# Reading edits to a minibinder for a FAS1-like dehydratase domain

The starting design is a 65-residue minibinder that sets a helix and a strand against its target, a FAS1-like dehydratase domain-containing protein from Actinomycetes.

Target sequence: MKTQSEAVEKSYAAARASIGKRHRTLLGTVTEKEFQRFAYAIGDQNDVYLDAEAARAAGHQQTVAPPLFLTSLMTWEPGPPENSLRPDGAGRTELGEVPLEGLRLMGAGQDLEFHADVIDGLEVWMELSVDDVQLKSGPSGSLLLLHLLRRYFDGDERLLVTCRETFIAR

Starting binder: MIEVAKLISKFRDAHHELERLKSEGVDDEEILRKPKKLAKKYKELLKEHGADVGDNGSIRIGFFN

Here is the predicted structure of the unmutated complex.
Amino acid sequence: MKTQSEAVEKSYAAARASIGKRHRTLLGTVTEKEFQRFAYAIGDQNDVYLDAEAARAAGHQQTVAPPLFLTSLMTWEPGPPENSLRPDGAGRTELGEVPLEGLRLMGAGQDLEFHADVIDGLEVWMELSVDDVQLKSGPSGSLLLLHLLRRYFDGDERLLVTCRETFIAR
Amino acid sequence: MIEVAKLISKFRDAHHELERLKSEGVDDEEILRKPKKLAKKYKELLKEHGADVGDNGSIRIGFFN
Repeated sequence: MKTQSEAVEKSYAAARASIGKRHRTLLGTVTEKEFQRFAYAIGDQNDVYLDAEAARAAGHQQTVAPPLFLTSLMTWEPGPPENSLRPDGAGRTELGEVPLEGLRLMGAGQDLEFHADVIDGLEVWMELSVDDVQLKSGPSGSLLLLHLLRRYFDGDERLLVTCRETFIAR
Repeated sequence: MIEVAKLISKFRDAHHELERLKSEGVDDEEILRKPKKLAKKYKELLKEHGADVGDNGSIRIGFFN
């Protein structure tokens, strides 16, 4: 029904309307077993993730999650398989309020800030917002440059991690 | 990538130690030497893998870094 350019322009309008709107999602409670499994999966068995005594010797109060643990959580968030995935494999939850029907997504970068240790027992909320969106012309036609902000908080509103993501949608 | 994630982990470890020592008032160059050397090493390796490290320990991963 819609041309690719029309799909891009529809998504652009929706993303423009969403700028500044913030949406929080409960990701769950961090467990030591989970972030240790992640550490093993990435091949980084740093003792501060695995051994409380080693973590304390390094200046932490307890074992801590690897730096990328929270931003990796989208892979375990529940949802219907077809409704949770786009044709390019990106989950719907990652993009929240922006309708991207008929578009393919490609990641174009991340900027990560680390504000506090992520430890066992934290209830984690992820706040998603659209910081900016740009409509661009490329060799293959129109595309969107979508700038997202994710802020991860614990249950006491303490900021843990900030992630600014850039996506190309076309 | 898994390799970038591991390098980030190693950089953050060295950075955390350096920040901790500085927050405790340690300015002894011998004590600071090892975490400084490790932080510099992993910052350079990260750059080789397309990730830039900011002054505050932030990390930018992208197609052009």

Along the binder's first helix, Ile2 rests on target Ile42, Ile8 and Arg12 meet target Pro67, and Ser9 hydrogen-bonds to target Asp44 and Tyr49. Binder Lys6 and His16 bond to the backbone of target Gly43 and Ala58, respectively. In the binder's second strand, Ile59 and Ile61 form backbone hydrogen bonds with target Leu112 and Gln110, as neighbouring strands do in a β-sheet.

All structures and binding effects described here come from computational prediction, and none has been measured in a laboratory. Each candidate is made from, and compared with, the best design so far, called the reference. Edits are always to the binder.

## 1. Phe63→Tyr

Phe63, in the loop after the binder's pairing strand, lies against target Gly107 and Ala108. What does adding a hydroxyl with Phe63→Tyr do?

Predicted affinity holds level, and the reference stays. Tyrosine keeps both contacts and also reaches target Gly109, suggesting that the shared aromatic ring does most of the work.

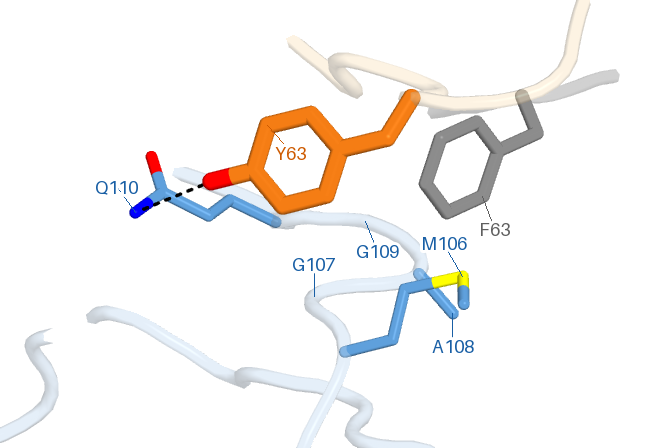
Phe63→Tyr beside target Met106 to Gln110, with the old side chain gray, the new one orange and target residues blue. Only one of the repeated predictions is pictured each time, with dashes for its possible hydrogen bonds; a bond that most other predictions lack is treated as absent in the text.

## 2. Ile8→Tyr

On the binder's helix, Ile8 covers target Pro67 and Leu68. How does the bulkier Ile8→Tyr candidate fare?

It is expected to bind about as well and is not kept. The ring additionally reaches target Phe114 and packing grows elsewhere, but binder Lys6 loses its hydrogen bond to target Gly43. These changes may cancel out.

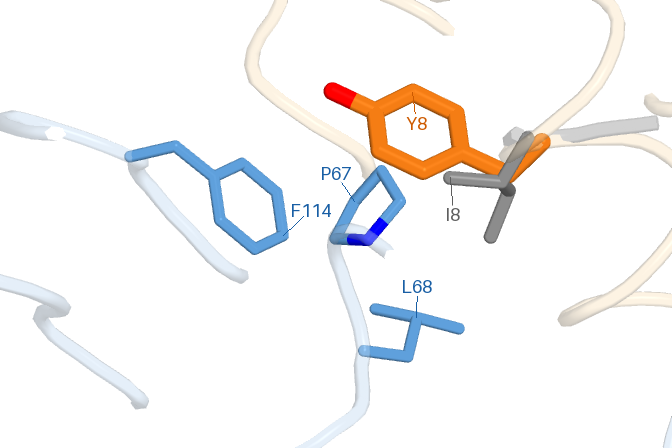
Ile8→Tyr with target Pro67, Leu68 and Phe114.

## 3. Ala5→Ser

What follows from Ala5→Ser, at a helix position that only grazes target Ile42 and Leu68?

Predicted affinity decreases, so alanine stays. The candidate cannot be placed reliably on the target. A hydroxyl may be ill suited to these nonpolar neighbours, and serine also favors helices less than alanine does.

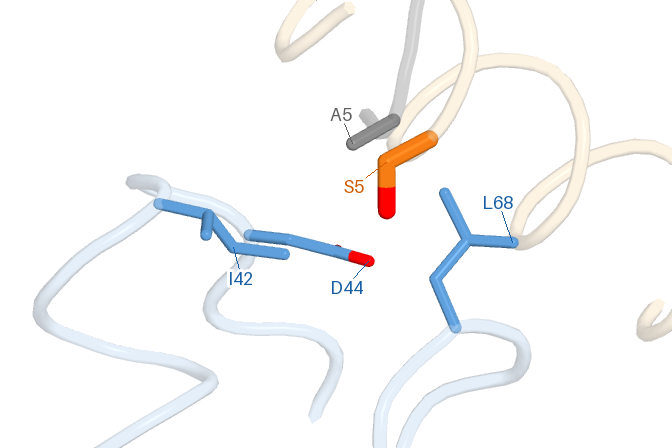
Ala5→Ser near target Ile42, Asp44 and Leu68.

## 4. Ile59→Leu

Binder Ile59 pairs with the backbone of target Leu112 and leans on target Phe114. Does a swap between isomers, Ile59→Leu, matter?

The edit is expected to hurt and is dropped. Its contacts are too uncertain to describe. Isoleucine branches at the β-carbon, a shape that suits strands, so leucine may support the pairing less well.

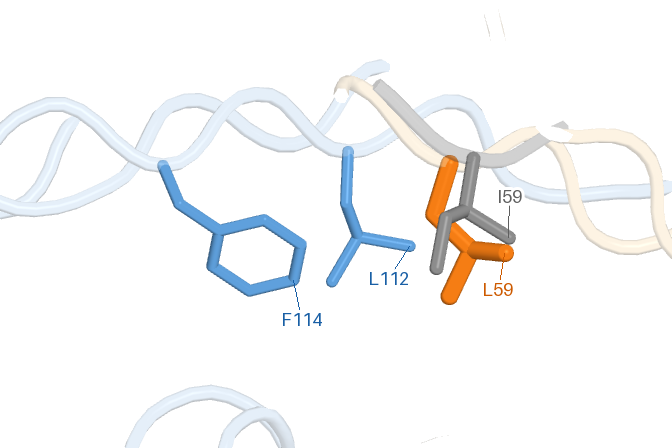
Ile59→Leu beside target Leu112 and Phe114.

## 5. Lys10→Thr

Lys10, in the binder's helix, makes only faint contact with target Asp44. What is the effect of Lys10→Thr?

Predicted affinity decreases sharply, and lysine remains. No dependable bound arrangement emerges. The edit plausibly costs both a charge attraction to the aspartate, which can act without close packing, and some helix stability.

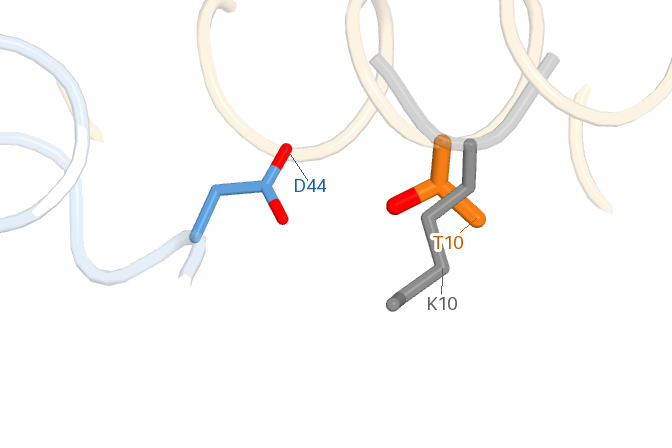
Lys10→Thr with target Asp44.

## 6. Lys6→Glu + Arg20→Leu

In the binder's helix, Lys6 bonds to target Gly43 and lies against target Asp44, while Arg20 brushes target Ala58 and Gly59. What happens with Lys6→Glu + Arg20→Leu?

The pair is expected to hurt badly and is discarded. The binder's placement becomes uncertain. Glutamate may be repelled by target Asp44, although this candidate cannot separate the two edits.

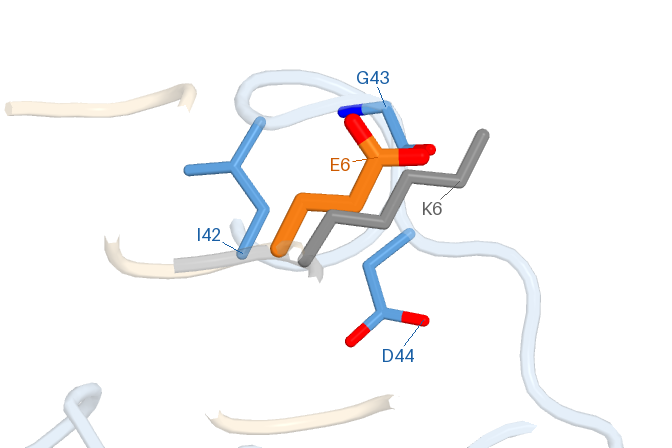
Lys6→Glu near target Ile42, Gly43 and Asp44.

## 7. Lys22→Glu + Ser58→Thr

The binder's helical Lys22 has no lasting target contact, and its strand residue Ser58 skims target Asp111, Leu112 and Glu113. How does Lys22→Glu + Ser58→Thr compare with the reference?

Predicted affinity decreases, and neither edit is kept. Thr58 settles against target Glu113, but binder Lys6 loses its bond to target Gly43, and binder Phe63 its packing against target Gly107 and Ala108. The extra methyl may shift the strand, though the charge reversal could also contribute.

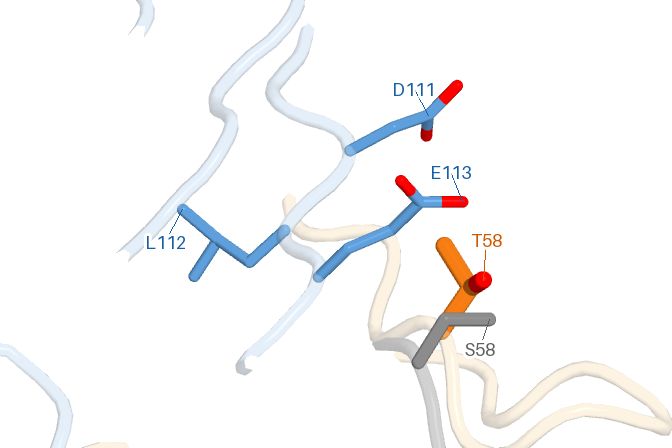
Ser58→Thr alongside target Asp111, Leu112 and Glu113.

## 8. Gly57→Lys

Gly57, in the binder's strand, lightly touches target Phe114. What comes of giving it a long side chain through Gly57→Lys?

This is expected to hurt, so glycine stays. The modelled complex is too unsure to supply contacts. The site may lack room, or may need a backbone shape that glycine adopts more easily.

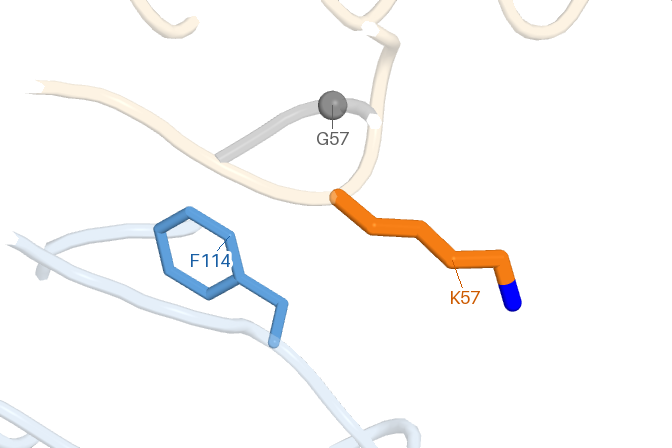
Gly57→Lys next to target Phe114.

## 9. Gly62→Gln

At the end of the same strand, Gly62 just reaches target Gly109. How does Gly62→Gln play out?

Predicted affinity is essentially unchanged, as is the reference. Gln62 grazes target Ala108, which gains a backbone hydrogen bond with binder Phe63 and packing from binder Phe64. The bond from binder Lys6 to target Gly43 disappears, perhaps offsetting these gains.

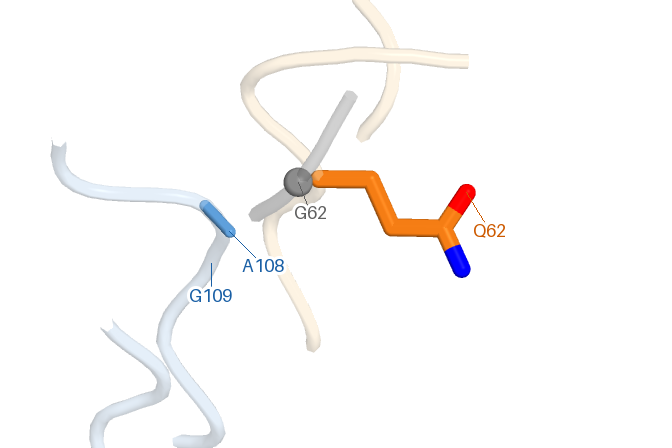
Gly62→Gln with target Ala108 and Gly109.

## 10. Gly62→Asn

What if that glycine, with its faint touch on target Gly109, takes a shorter amide through Gly62→Asn?

Predicted affinity increases, and this candidate becomes the reference. Asn62 itself hardly meets target Ala108, but binder Phe63 and Phe64 engage that residue as they do with glutamine. Phe63 also rests on target Gln110. Asparagine may act indirectly, shaping the binder's tail so that strand pairing extends.

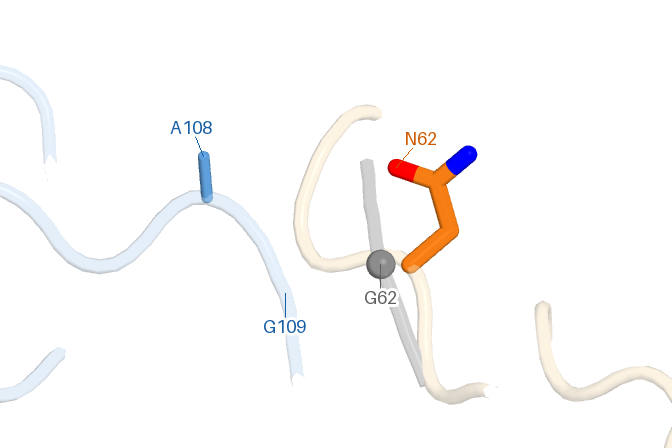
Gly62→Asn with target Ala108 and Gly109.

## 11. Phe63→Tyr

Binder Phe63 now spans target Gly107 to Gln110 and bonds to the backbone of target Ala108. What does Phe63→Tyr do in this setting?

Again no real change in binding is predicted, and phenylalanine stays. Tyrosine preserves those contacts and adds a hydrogen bond to target Gln110, which may only repay the cost of displacing water.

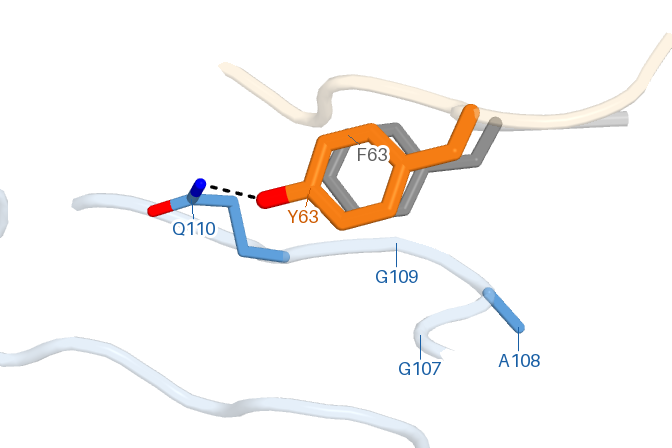
Phe63→Tyr along target Gly107, Ala108, Gly109 and Gln110.

## 12. Lys6→Arg

In the current reference, the binder's helical Lys6 simply rests against target Gly43. Does Lys6→Arg make a difference?

It is expected neither to help nor to hurt, and is not adopted. Arginine keeps the contact and bonds to that glycine's backbone. Together with the glutamate candidate, this hints that positive charge matters more here than a particular hydrogen bond.

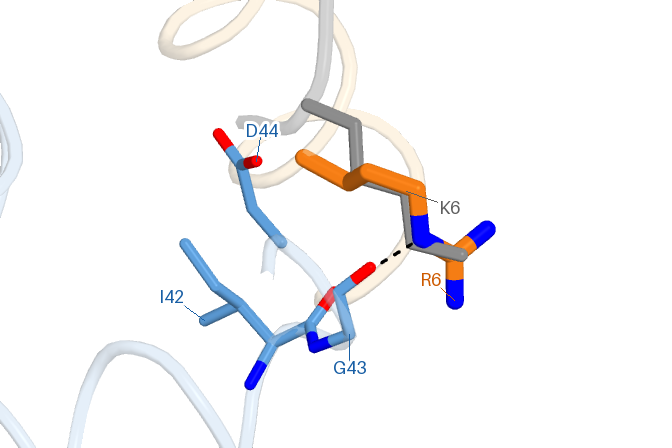
Lys6→Arg near target Ile42, Gly43 and Asp44.

## 13. Ile8→Val + Ile59→Val

Binder Ile8 sits on target Pro67 and Leu68, while binder Ile59 pairs with target Leu112 and touches target Phe114. What results from trimming both helix and strand with Ile8→Val + Ile59→Val?

The combination is expected to help, and both edits enter the reference. The valines keep the same partners, so contacts do not explain the gain, and neither edit can be credited alone. Unlike leucine, valine retains β-branching at position 59, which may be why it is accommodated.

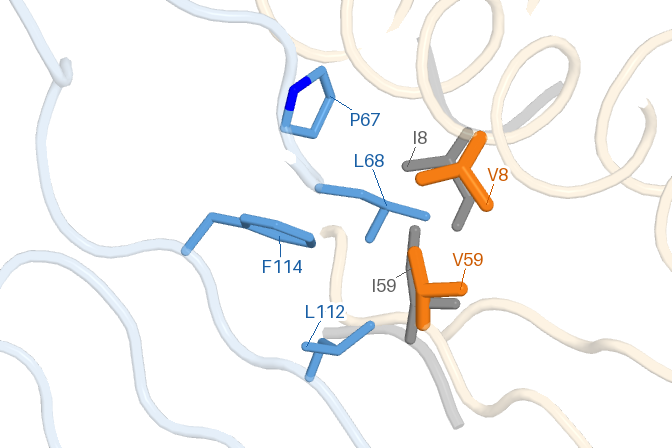
Ile8→Val + Ile59→Val with target Pro67, Leu68, Leu112 and Phe114.

## 14. Asn62→Gly

Binder Asn62 only skirts target Ala108 and Gly109. What happens when Asn62→Gly restores the strand's original residue?

Predicted affinity stays about the same, and the reference keeps asparagine. Glycine grazes target Gly109, while binder Phe63 loses its backbone bond to target Ala108 and binder Phe64 leaves target Ile168. This supports a role for asparagine in arranging the tail, but its benefit seems to depend on the rest of the sequence.

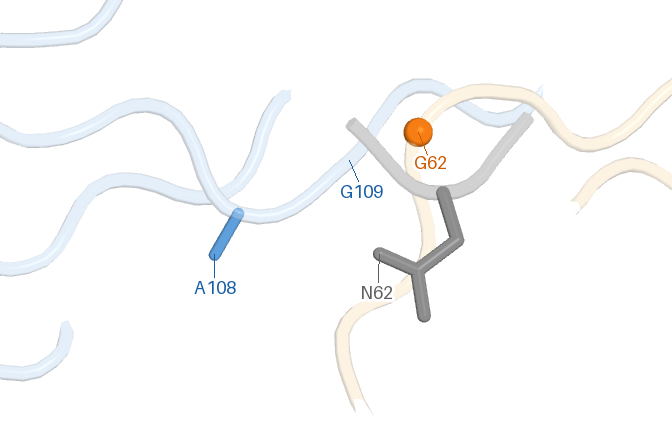
Asn62→Gly beside target Ala108 and Gly109.

## 15. Ser58→Phe

Ser58, in the binder's strand, has only glancing contact with target Leu112 and Glu113. How is an aromatic ring received in Ser58→Phe?

Predicted affinity decreases steeply, so serine is retained. The ring presses on target Asp111, and new packing joins binder Ala5 to target Leu68 and binder Val59 to target Leu112. Despite these additions, a bulky nonpolar group probably suits this acidic stretch poorly, perhaps by shielding the aspartate from water.

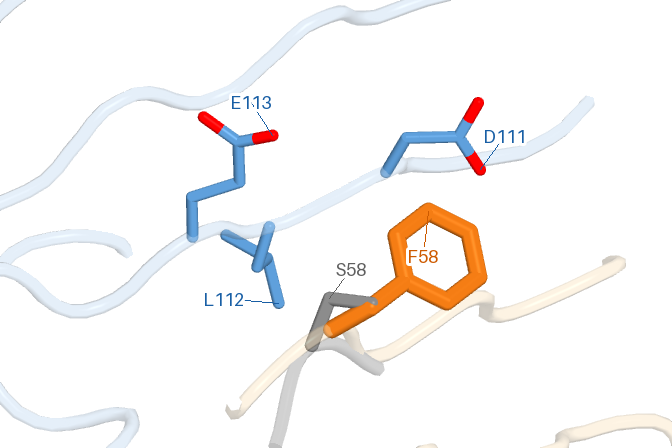
Ser58→Phe alongside target Asp111, Leu112 and Glu113.

## 16. Arg60→Gln

Further along the binder's strand, Arg60 loosely meets target Gln110 and Asp111. What does removing its charge with Arg60→Gln do?

Little changes in predicted affinity, and arginine stays. Glutamine lies against target Asp111, suggesting that a neutral polar side chain can serve here too.

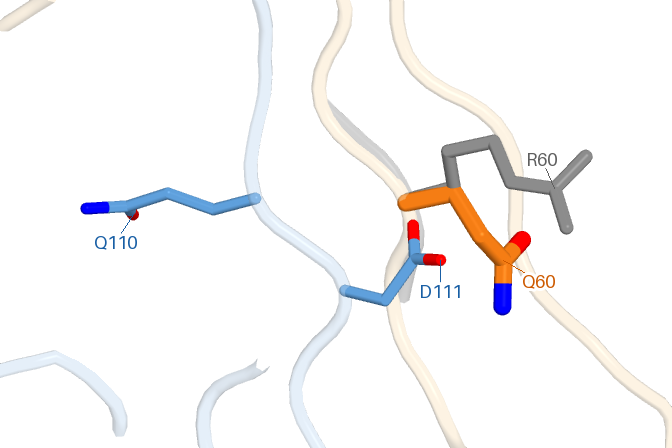
Arg60→Gln with target Gln110 and Asp111.

## 17. Gly50→Asn

Gly50 lies in a binder loop with no persistent target contact. Where does Gly50→Asn leave the design?

Predicted affinity increases, making this the new reference. Asn50 makes no stable contact either, and binder Phe64 loses its packing against target Ile168. The contacts offer no explanation, though an effect on the binder's own fold is possible.

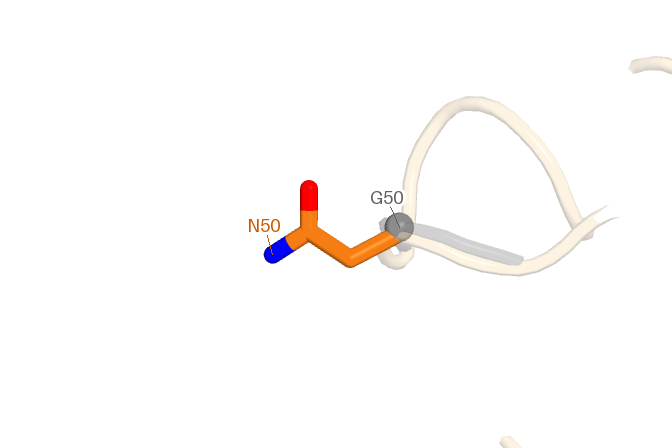
Gly50→Asn, with no target residue near enough to be drawn.

## 18. Asp13→Val

On the binder's helix, Asp13 scarcely reaches target Asn46. What is the result of Asp13→Val?

The edit is expected to help and is carried forward. Val13 nestles against target Asn46, binder Ser9 gains packing with target Asp44, and binder Arg20 bonds to the backbone of target Ala58. Removing a negative charge near the loop bearing target Asp44 may let the helix sit closer.

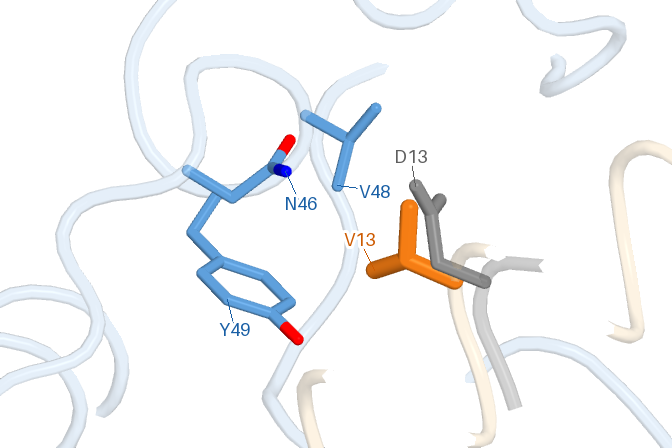
Asp13→Val near target Asn46, Val48 and Tyr49.

## The resulting design and what the target wants

Candidate 18 is the best design overall. It carries Ile8→Val + Asp13→Val + Gly50→Asn + Ile59→Val + Gly62→Asn, has a confidently modelled interface, and is predicted to bind far better than the start.

Final binder: MIEVAKLVSKFRVAHHELERLKSEGVDDEEILRKPKKLAKKYKELLKEHNADVGDNGSVRINFFN

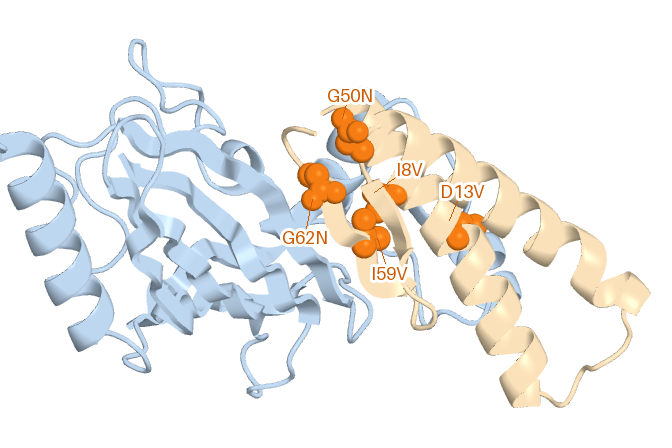
The whole final complex, with the target pale blue, the binder pale orange and side chains that differ from the start as orange spheres.

The predictions favor a binder strand that pairs with target Gln110 and Leu112 through β-branched residues, here Ile61 and Val59. Between them, binder Arg60 forms a salt bridge with target Asp111, although glutamine does about as well in an earlier reference. An aromatic tail continues the interface, with binder Phe63 covering target Gly107 to Gln110 and binder Phe64 meeting target Met106 and Ala108. Asparagine at binder positions 50 and 62 appears to act indirectly, and at 62 its advantage depends on context.

On the binder's helix, the predictions favor compact nonpolar side chains: Ile2 and Ala5 against target Ile42, Val8 on target Pro67 and Leu68, and Val13 on target Asn46. They also favor positive charge near target Asp44, which forms a salt bridge with binder Lys10 in the final model. Binder Arg12 lies across target Pro67 and Phe114, while binder His16 and Arg20 bond to the backbone of target Ala58.

The largest predicted losses come from threonine at binder position 10, phenylalanine at 58, and glutamate at 6 combined with leucine at 20. Serine at 5, lysine at 57, leucine at 59, and threonine at 58 combined with glutamate at 22 are also disfavored. An extra contact or hydrogen bond alone is no guarantee of higher predicted affinity.